Scientist: A lone phenylalanine stands out among the leucines and alanines at this site on our target, a putative quinol monooxygenase from Alphaproteobacteria.

The target sequence is: MNANGENAGECEICLVARLVPKTGQAAALADAVLSIVDDVLQEDGCIAYIPHVAKGGTGGTGATGEVIMYEVWANQATLDAHAAGPNLGRLVIRFDELLAEPLQLEVLQRIG

The starting minibinder is: MTREQVYAALMFIYVIAQPRDDGSIPFVLHLLEYIIKRVDEELRYELEIVKKKAERGEYDEALEELEELIEELRR

Predicted complex (target, then binder):
Amino acid sequence: MNANGENAGECEICLVARLVPKTGQAAALADAVLSIVDDVLQEDGCIAYIPHVAKGGTGGTGATGEVIMYEVWANQATLDAHAAGPNLGRLVIRFDELLAEPLQLEVLQRIG
Amino acid sequence: MTREQVYAALMFIYVIAQPRDDGSIPFVLHLLEYIIKRVDEELRYELEIVKKKAERGEYDEALEELEELIEELRR
């Protein structure tokens, strides 16, 4: 946040997305996510787009094969373009096939 | 935006809006506004209704309208 609130829309957007695969679809989900990563990294404003698989210490966290995305976008406008863009779109149209539940999104504020 | 792009983007909005939590609502509204500026007049009119319902806290009604639009695009 700037001193006068005039920097709206120019702040980095950090977020985590949690994708829970249907039974038997963990490998397919991981492959589908990986299939768009290089293209998403080329999108304007993409600072970070990093897929992870949940492992170890499974209390409270997702079960086997859940994908956790860590993302950083330059500003709201570039995140909007990504969310409505063709790269994410080709993953989104497979959500009914791949996901056991709706994607969970956590918007983050960086503290360091 | 192409019909396919709009369909996928609305599906994404529908999915991220399901928890109806404070974290997702601002993003849903920003995305709706983004799409509204980039679609034809007929679809823009329908999406403005969805956006206004969400802004008024009529979130279930907004998602029902959105789901109907998604089904129309799927045809």

How should I read the comparisons?

Colleague: Structures and outcomes alike are computed, not measured, with each effect coming from a comparison of predicted interfaces. Each candidate is built on and judged against the best design so far, the baseline. The binder has 75 residues, and here every number up to 75 is the binder's and every higher one the target's.

Scientist: What does Gln5Phe/Ala8Ser do in the first helix?

Colleague: It ranks far worse. In the baseline, Gln5 grazes the target's Ala84 and Pro86, and Ala8 rests against Gly89. The candidate cannot be placed reliably, so contacts don't tell us which swap is responsible.

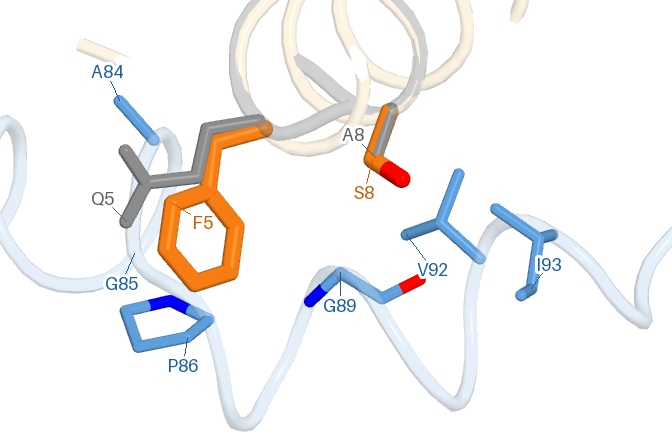
Gln5Phe/Ala8Ser overlaid on the earlier pose near Ala84, Pro86 and Gly89, with old side chains gray, new ones orange and target residues blue. These views use one predicted model apiece and draw its polar contacts as dashes; the text goes by what most predictions agree on, which may be fewer bonds.

Scientist: And Phe12Asn, further along that helix?

Colleague: It is predicted to strengthen binding and becomes the baseline. Phe12 lies against the target's Ala83, Leu88 and Val92, whereas Asn12 hydrogen-bonds to the backbone of Ala83 and Gly85. A small amide probably suits the exposed backbone where this target helix ends. Packing shifts too: Val15 trades Pro102 for Val92, Pro19 picks up Pro102, and Tyr7 and Ala8 leave Ile93 and Gly89.

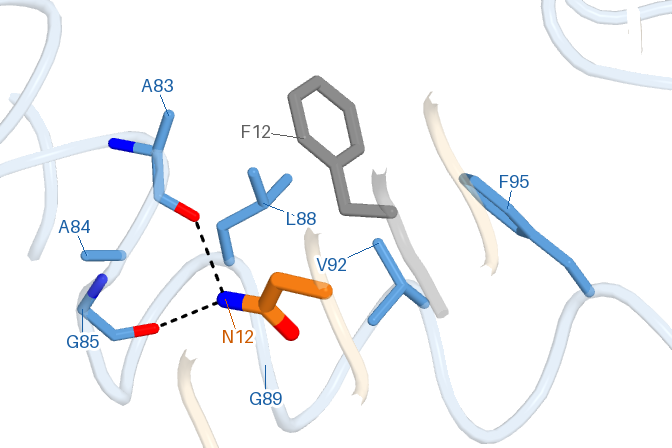
Phe12Asn beside target residues Ala83, Gly85, Leu88 and Val92.

Scientist: How about Ile16Phe, a turn later?

Colleague: The calculation disfavors it, so Ile16 stays. Isoleucine only brushes the target, while the ring settles against Ala83, Leu88, Val92 and Leu103. However, Asn12 loses its hydrogen bond to Gly85, which may cost more than the added packing returns.

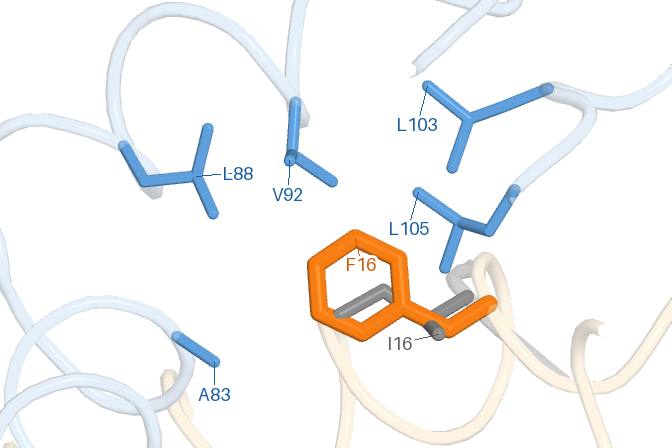
Ile16Phe among target residues Ala83, Leu88, Val92 and Leu103.

Scientist: What about Ile16Val/Tyr34Gln, spanning the first and second helices?

Colleague: The modelled interaction gets much weaker, with no dependable arrangement. Valine shortens a side chain that scarcely reaches the target, and glutamine removes the ring covering Asp80, Ala81 and Ala84. Either loss could matter.

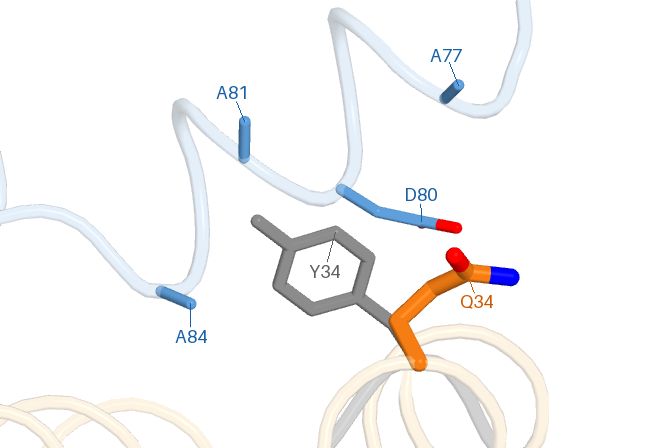
Tyr34Gln overlaid on the earlier pose near target residues Asp80, Ala81 and Ala84.

Scientist: How does Ile16Leu/Phe27Asp fare?

Colleague: It is computed to be very unfavorable, and its placement is uncertain. Phe27, in the second helix, normally sits on the target's Leu79, Ala83 and Leu105. Burying a charge there would plausibly be costly, though the swap at 16 may contribute.

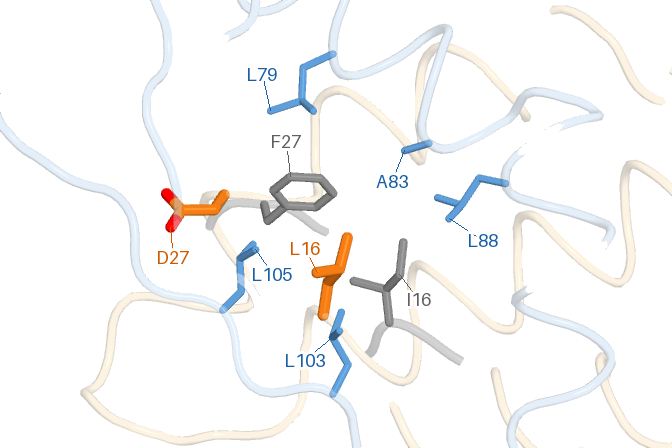
Ile16Leu/Phe27Asp with target residues Leu79, Ala83, Leu88 and Leu105.

Scientist: And Phe27Tyr/Tyr34His, both in the second helix?

Colleague: That pair ranks far worse and has no convincing pose. Both positions remain aromatic, but a hydroxyl may fit poorly near the target's Leu79 and Leu105, and histidine may cover Asp80, Ala81 and Ala84 less well.

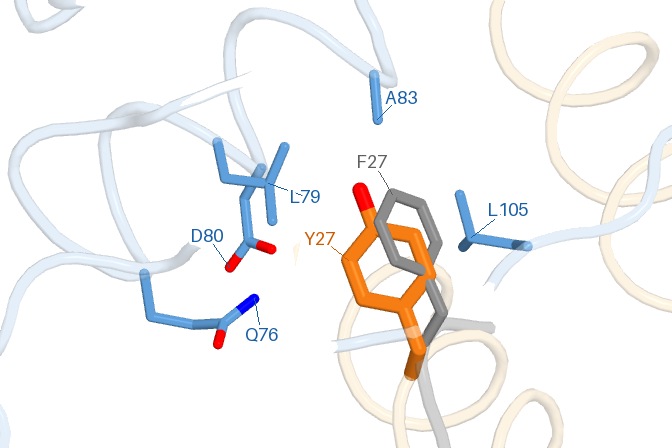
Phe27Tyr with target residues Leu79, Ala83 and Leu105.

Scientist: What happens with Val15Tyr/Leu31Ala?

Colleague: The modelled interaction gets much stronger, and both swaps carry forward. In the first helix, Tyr15 keeps valine's contacts with the target's Val92 and Phe95, then reaches Asp96 for packing and a hydrogen bond. That seems well suited to a greasy patch with a polar rim. In the second helix, Ala31 gives up most of leucine's contact with Asp80, Ala83 and Ala84. The separate contributions are unknown.

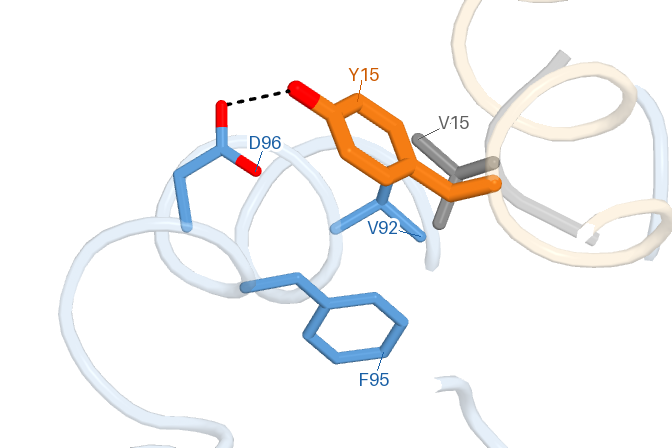
Val15Tyr beside target residues Val92, Phe95 and Asp96.

Scientist: What about Ile16Phe/Pro19Gly, toward the end of the first helix?

Colleague: This candidate is favored by the calculation and becomes the baseline. Phe16 replaces glancing contacts with packing against the target's Leu88, Val92, Leu103 and Leu105. Gly19 loosens proline's contact with Pro102 and Gln104, while the binder's Asp21 and the backbone of Gly23 gain hydrogen bonds to Leu105's backbone. Since Ile16Phe alone ranks worse on an earlier baseline, context may matter. Perhaps glycine lets the neighboring loop settle, but positions 15 and 31 also differ now.

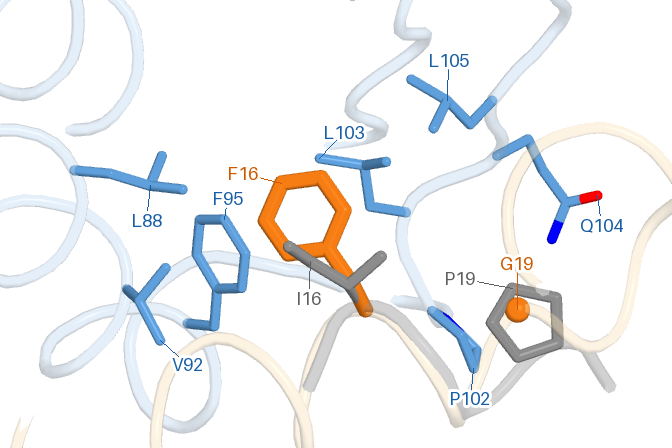
Ile16Phe/Pro19Gly with target residues Leu88, Val92 and Pro102 through Leu105.

Scientist: How does Ser24Asn/Phe27Ala compare?

Colleague: It is predicted to weaken binding greatly, and no reliable complex emerges. Ser24, early in the second helix, only skims the target's Leu103 and Leu105. Removing the Phe27 ring probably uncovers Leu79, Ala83 and Leu105, but that swap isn't isolated.

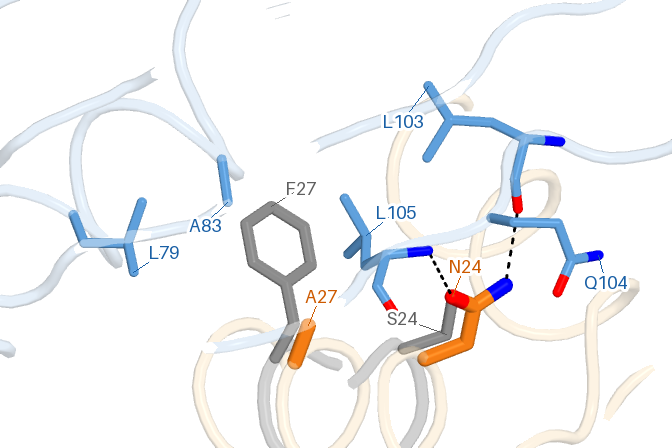
Ser24Asn/Phe27Ala near target residues Leu79, Ala83, Leu103 and Leu105.

Scientist: And Asp21Glu/Ser24Ile, in and just after the loop?

Colleague: The calculation strongly disfavors it. Ile24 gains packing against the target's Leu105, but Glu21 keeps no lasting contact, Gly23 loses its backbone hydrogen bond, and Phe16 leaves Leu103. The charge is unchanged, so extra length or bulk may be disturbing the loop.

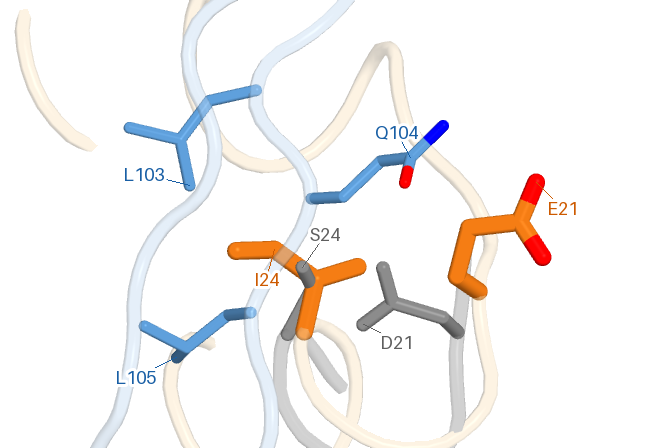
Asp21Glu/Ser24Ile beside target residues Leu103, Gln104 and Leu105.

Scientist: What does Val28Ala do in the second helix?

Colleague: It ranks about the same, so the baseline keeps valine. Neither side chain consistently meets the target. Gly19 gains a backbone hydrogen bond to Gln104 and Ala31 settles against Ala83, without a clear net benefit.

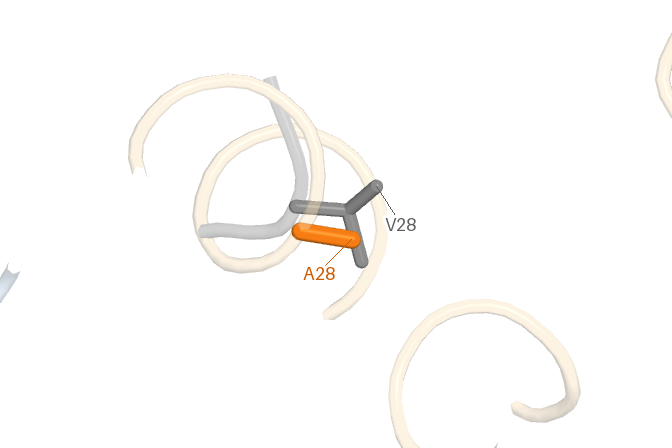
Val28Ala, with no target residue close enough to be drawn.

Scientist: What about Asp21Gly alone?

Colleague: It ranks far worse, and the binder's position becomes uncertain. Glycine removes the side chain that rests on the target's Leu105 and hydrogen-bonds to its backbone. The loop probably loses an anchor and may also become too flexible.

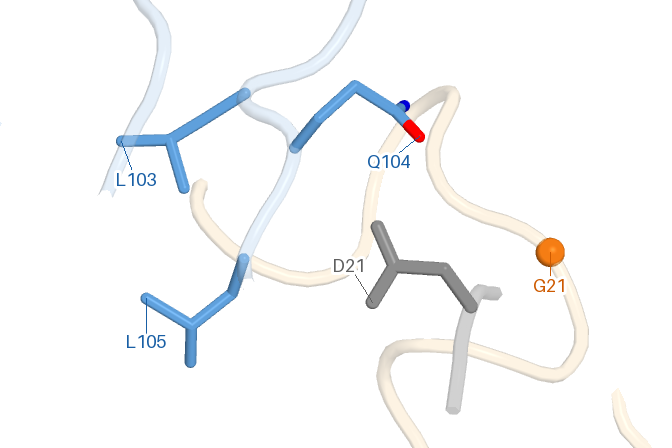
Asp21Gly overlaid on the earlier pose near target residues Leu103, Gln104 and Leu105.

Scientist: How does Gly23Ala/Tyr34Ile come out?

Colleague: It is computed to be highly unfavorable, without a trustworthy pose. A methyl at the start of the second helix could hinder the close backbone approach to the target's Leu105. Branched isoleucine could also be a poor substitute for a flat ring over Asp80, Ala81 and Ala84.

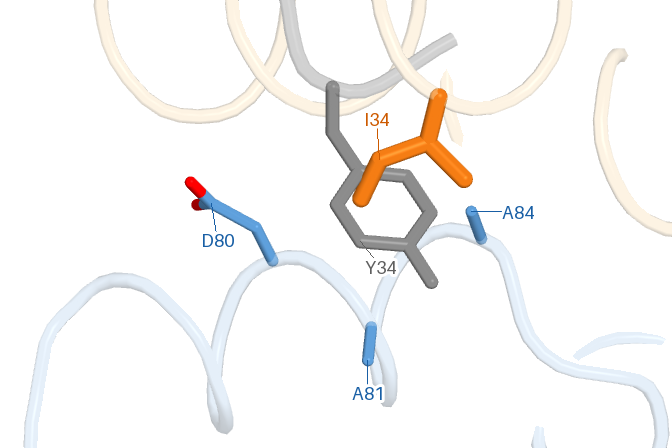
Tyr34Ile with target residues Asp80, Ala81 and Ala84.

Scientist: And Ala9Tyr, back in the first helix?

Colleague: This swap is predicted to weaken binding sharply. Ala9 sits directly against the target's Ala84, and the tyrosine candidate finds no dependable placement. There is probably too little room for a ring.

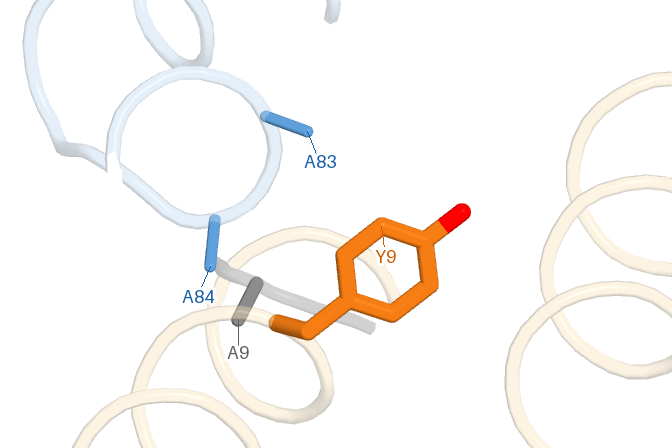
Ala9Tyr beside target residues Ala83 and Ala84.

Scientist: What is the effect of Gly19Ala/Asp21Asn?

Colleague: The modelled interaction gets weaker. Ala19, like glycine, makes only light contact. Asn21 hydrogen-bonds to the target's Gln104 instead of Leu105's backbone, and Gly23 loses its own bond to Leu105. Either swap might shift the loop along that strand.

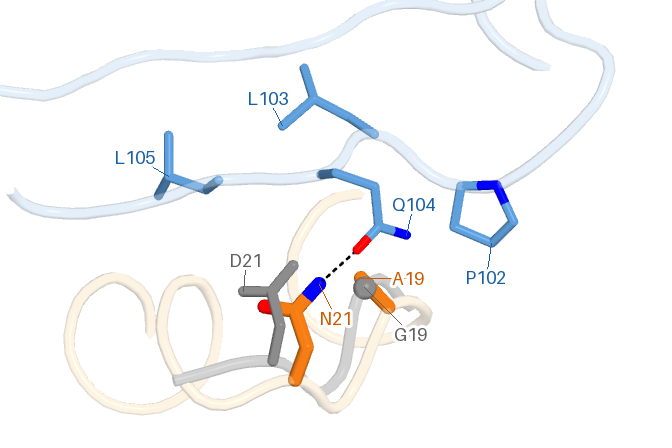
Gly19Ala/Asp21Asn along target residues Pro102 through Leu105.

Scientist: And Ala9Gln/Asp21Tyr?

Colleague: It is heavily disfavored by the calculation, and the baseline stands. Without a reliable pose, I can only infer that glutamine crowds the target's Ala84, that tyrosine cannot reproduce aspartate's bond to Leu105, or both.

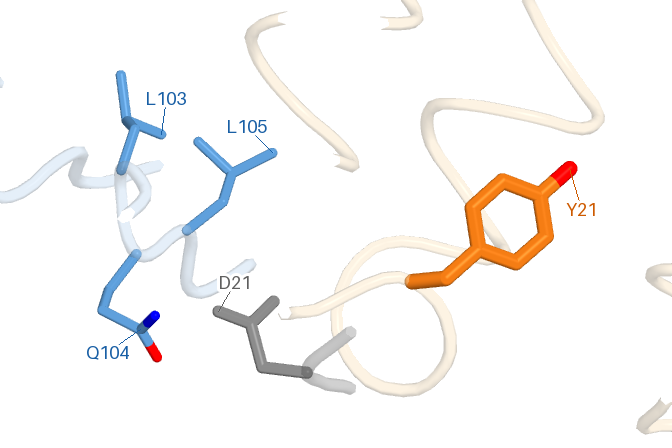
Asp21Tyr overlaid on the earlier pose near target residues Leu103, Gln104 and Leu105.

Scientist: Which design is best overall?

Colleague: The one carrying Phe12Asn/Val15Tyr/Ile16Phe/Pro19Gly/Leu31Ala. It ranks far better than the start, and its interface is predicted with confidence.

Its sequence is: MTREQVYAALMNIYYFAQGRDDGSIPFVLHALEYIIKRVDEELRYELEIVKKKAERGEYDEALEELEELIEELRR

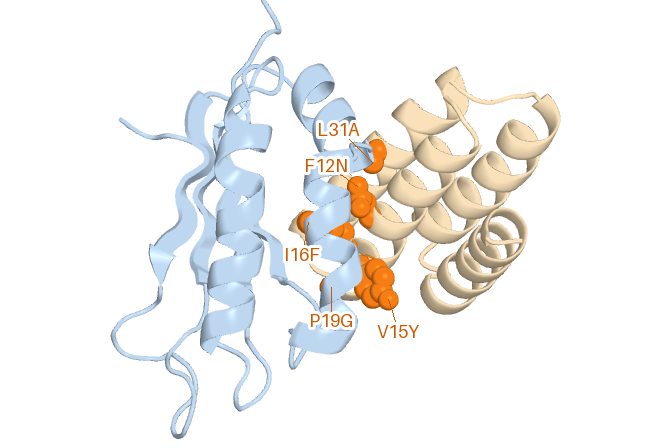
The whole final complex, with the target pale blue, the binder pale orange and side chains that differ from the start as orange spheres.

Scientist: So what does this target want from a binder?

Colleague: The predictions favor aromatic rings over its hydrophobic patches and short polar groups at its exposed backbone. On the binder's first helix, that means small Ala9 against Ala84, Asn12 bonding to the backbone of Ala83 and Gly85, and Tyr15 spanning Val92, Phe95 and Asp96. Phe16 covers Leu88, Val92, Leu103 and Leu105, though it is favored only in a design that also has Tyr15, Gly19 and Ala31. Around the loop, Asp21 and Gly23 hold the backbone of Leu105. On the second helix, Phe27 covers Leu79, Ala83 and Leu105, while Tyr34 lies over Asp80, Ala81 and Ala84.

The predictions argue against bulk at 9, phenylalanine at 12, and replacing Asp21. Every candidate that alters Gly23, Phe27 or Tyr34 also ranks far worse, although that evidence comes from paired swaps. Added packing appears to be a poor trade when it costs hydrogen bonds to the target's backbone.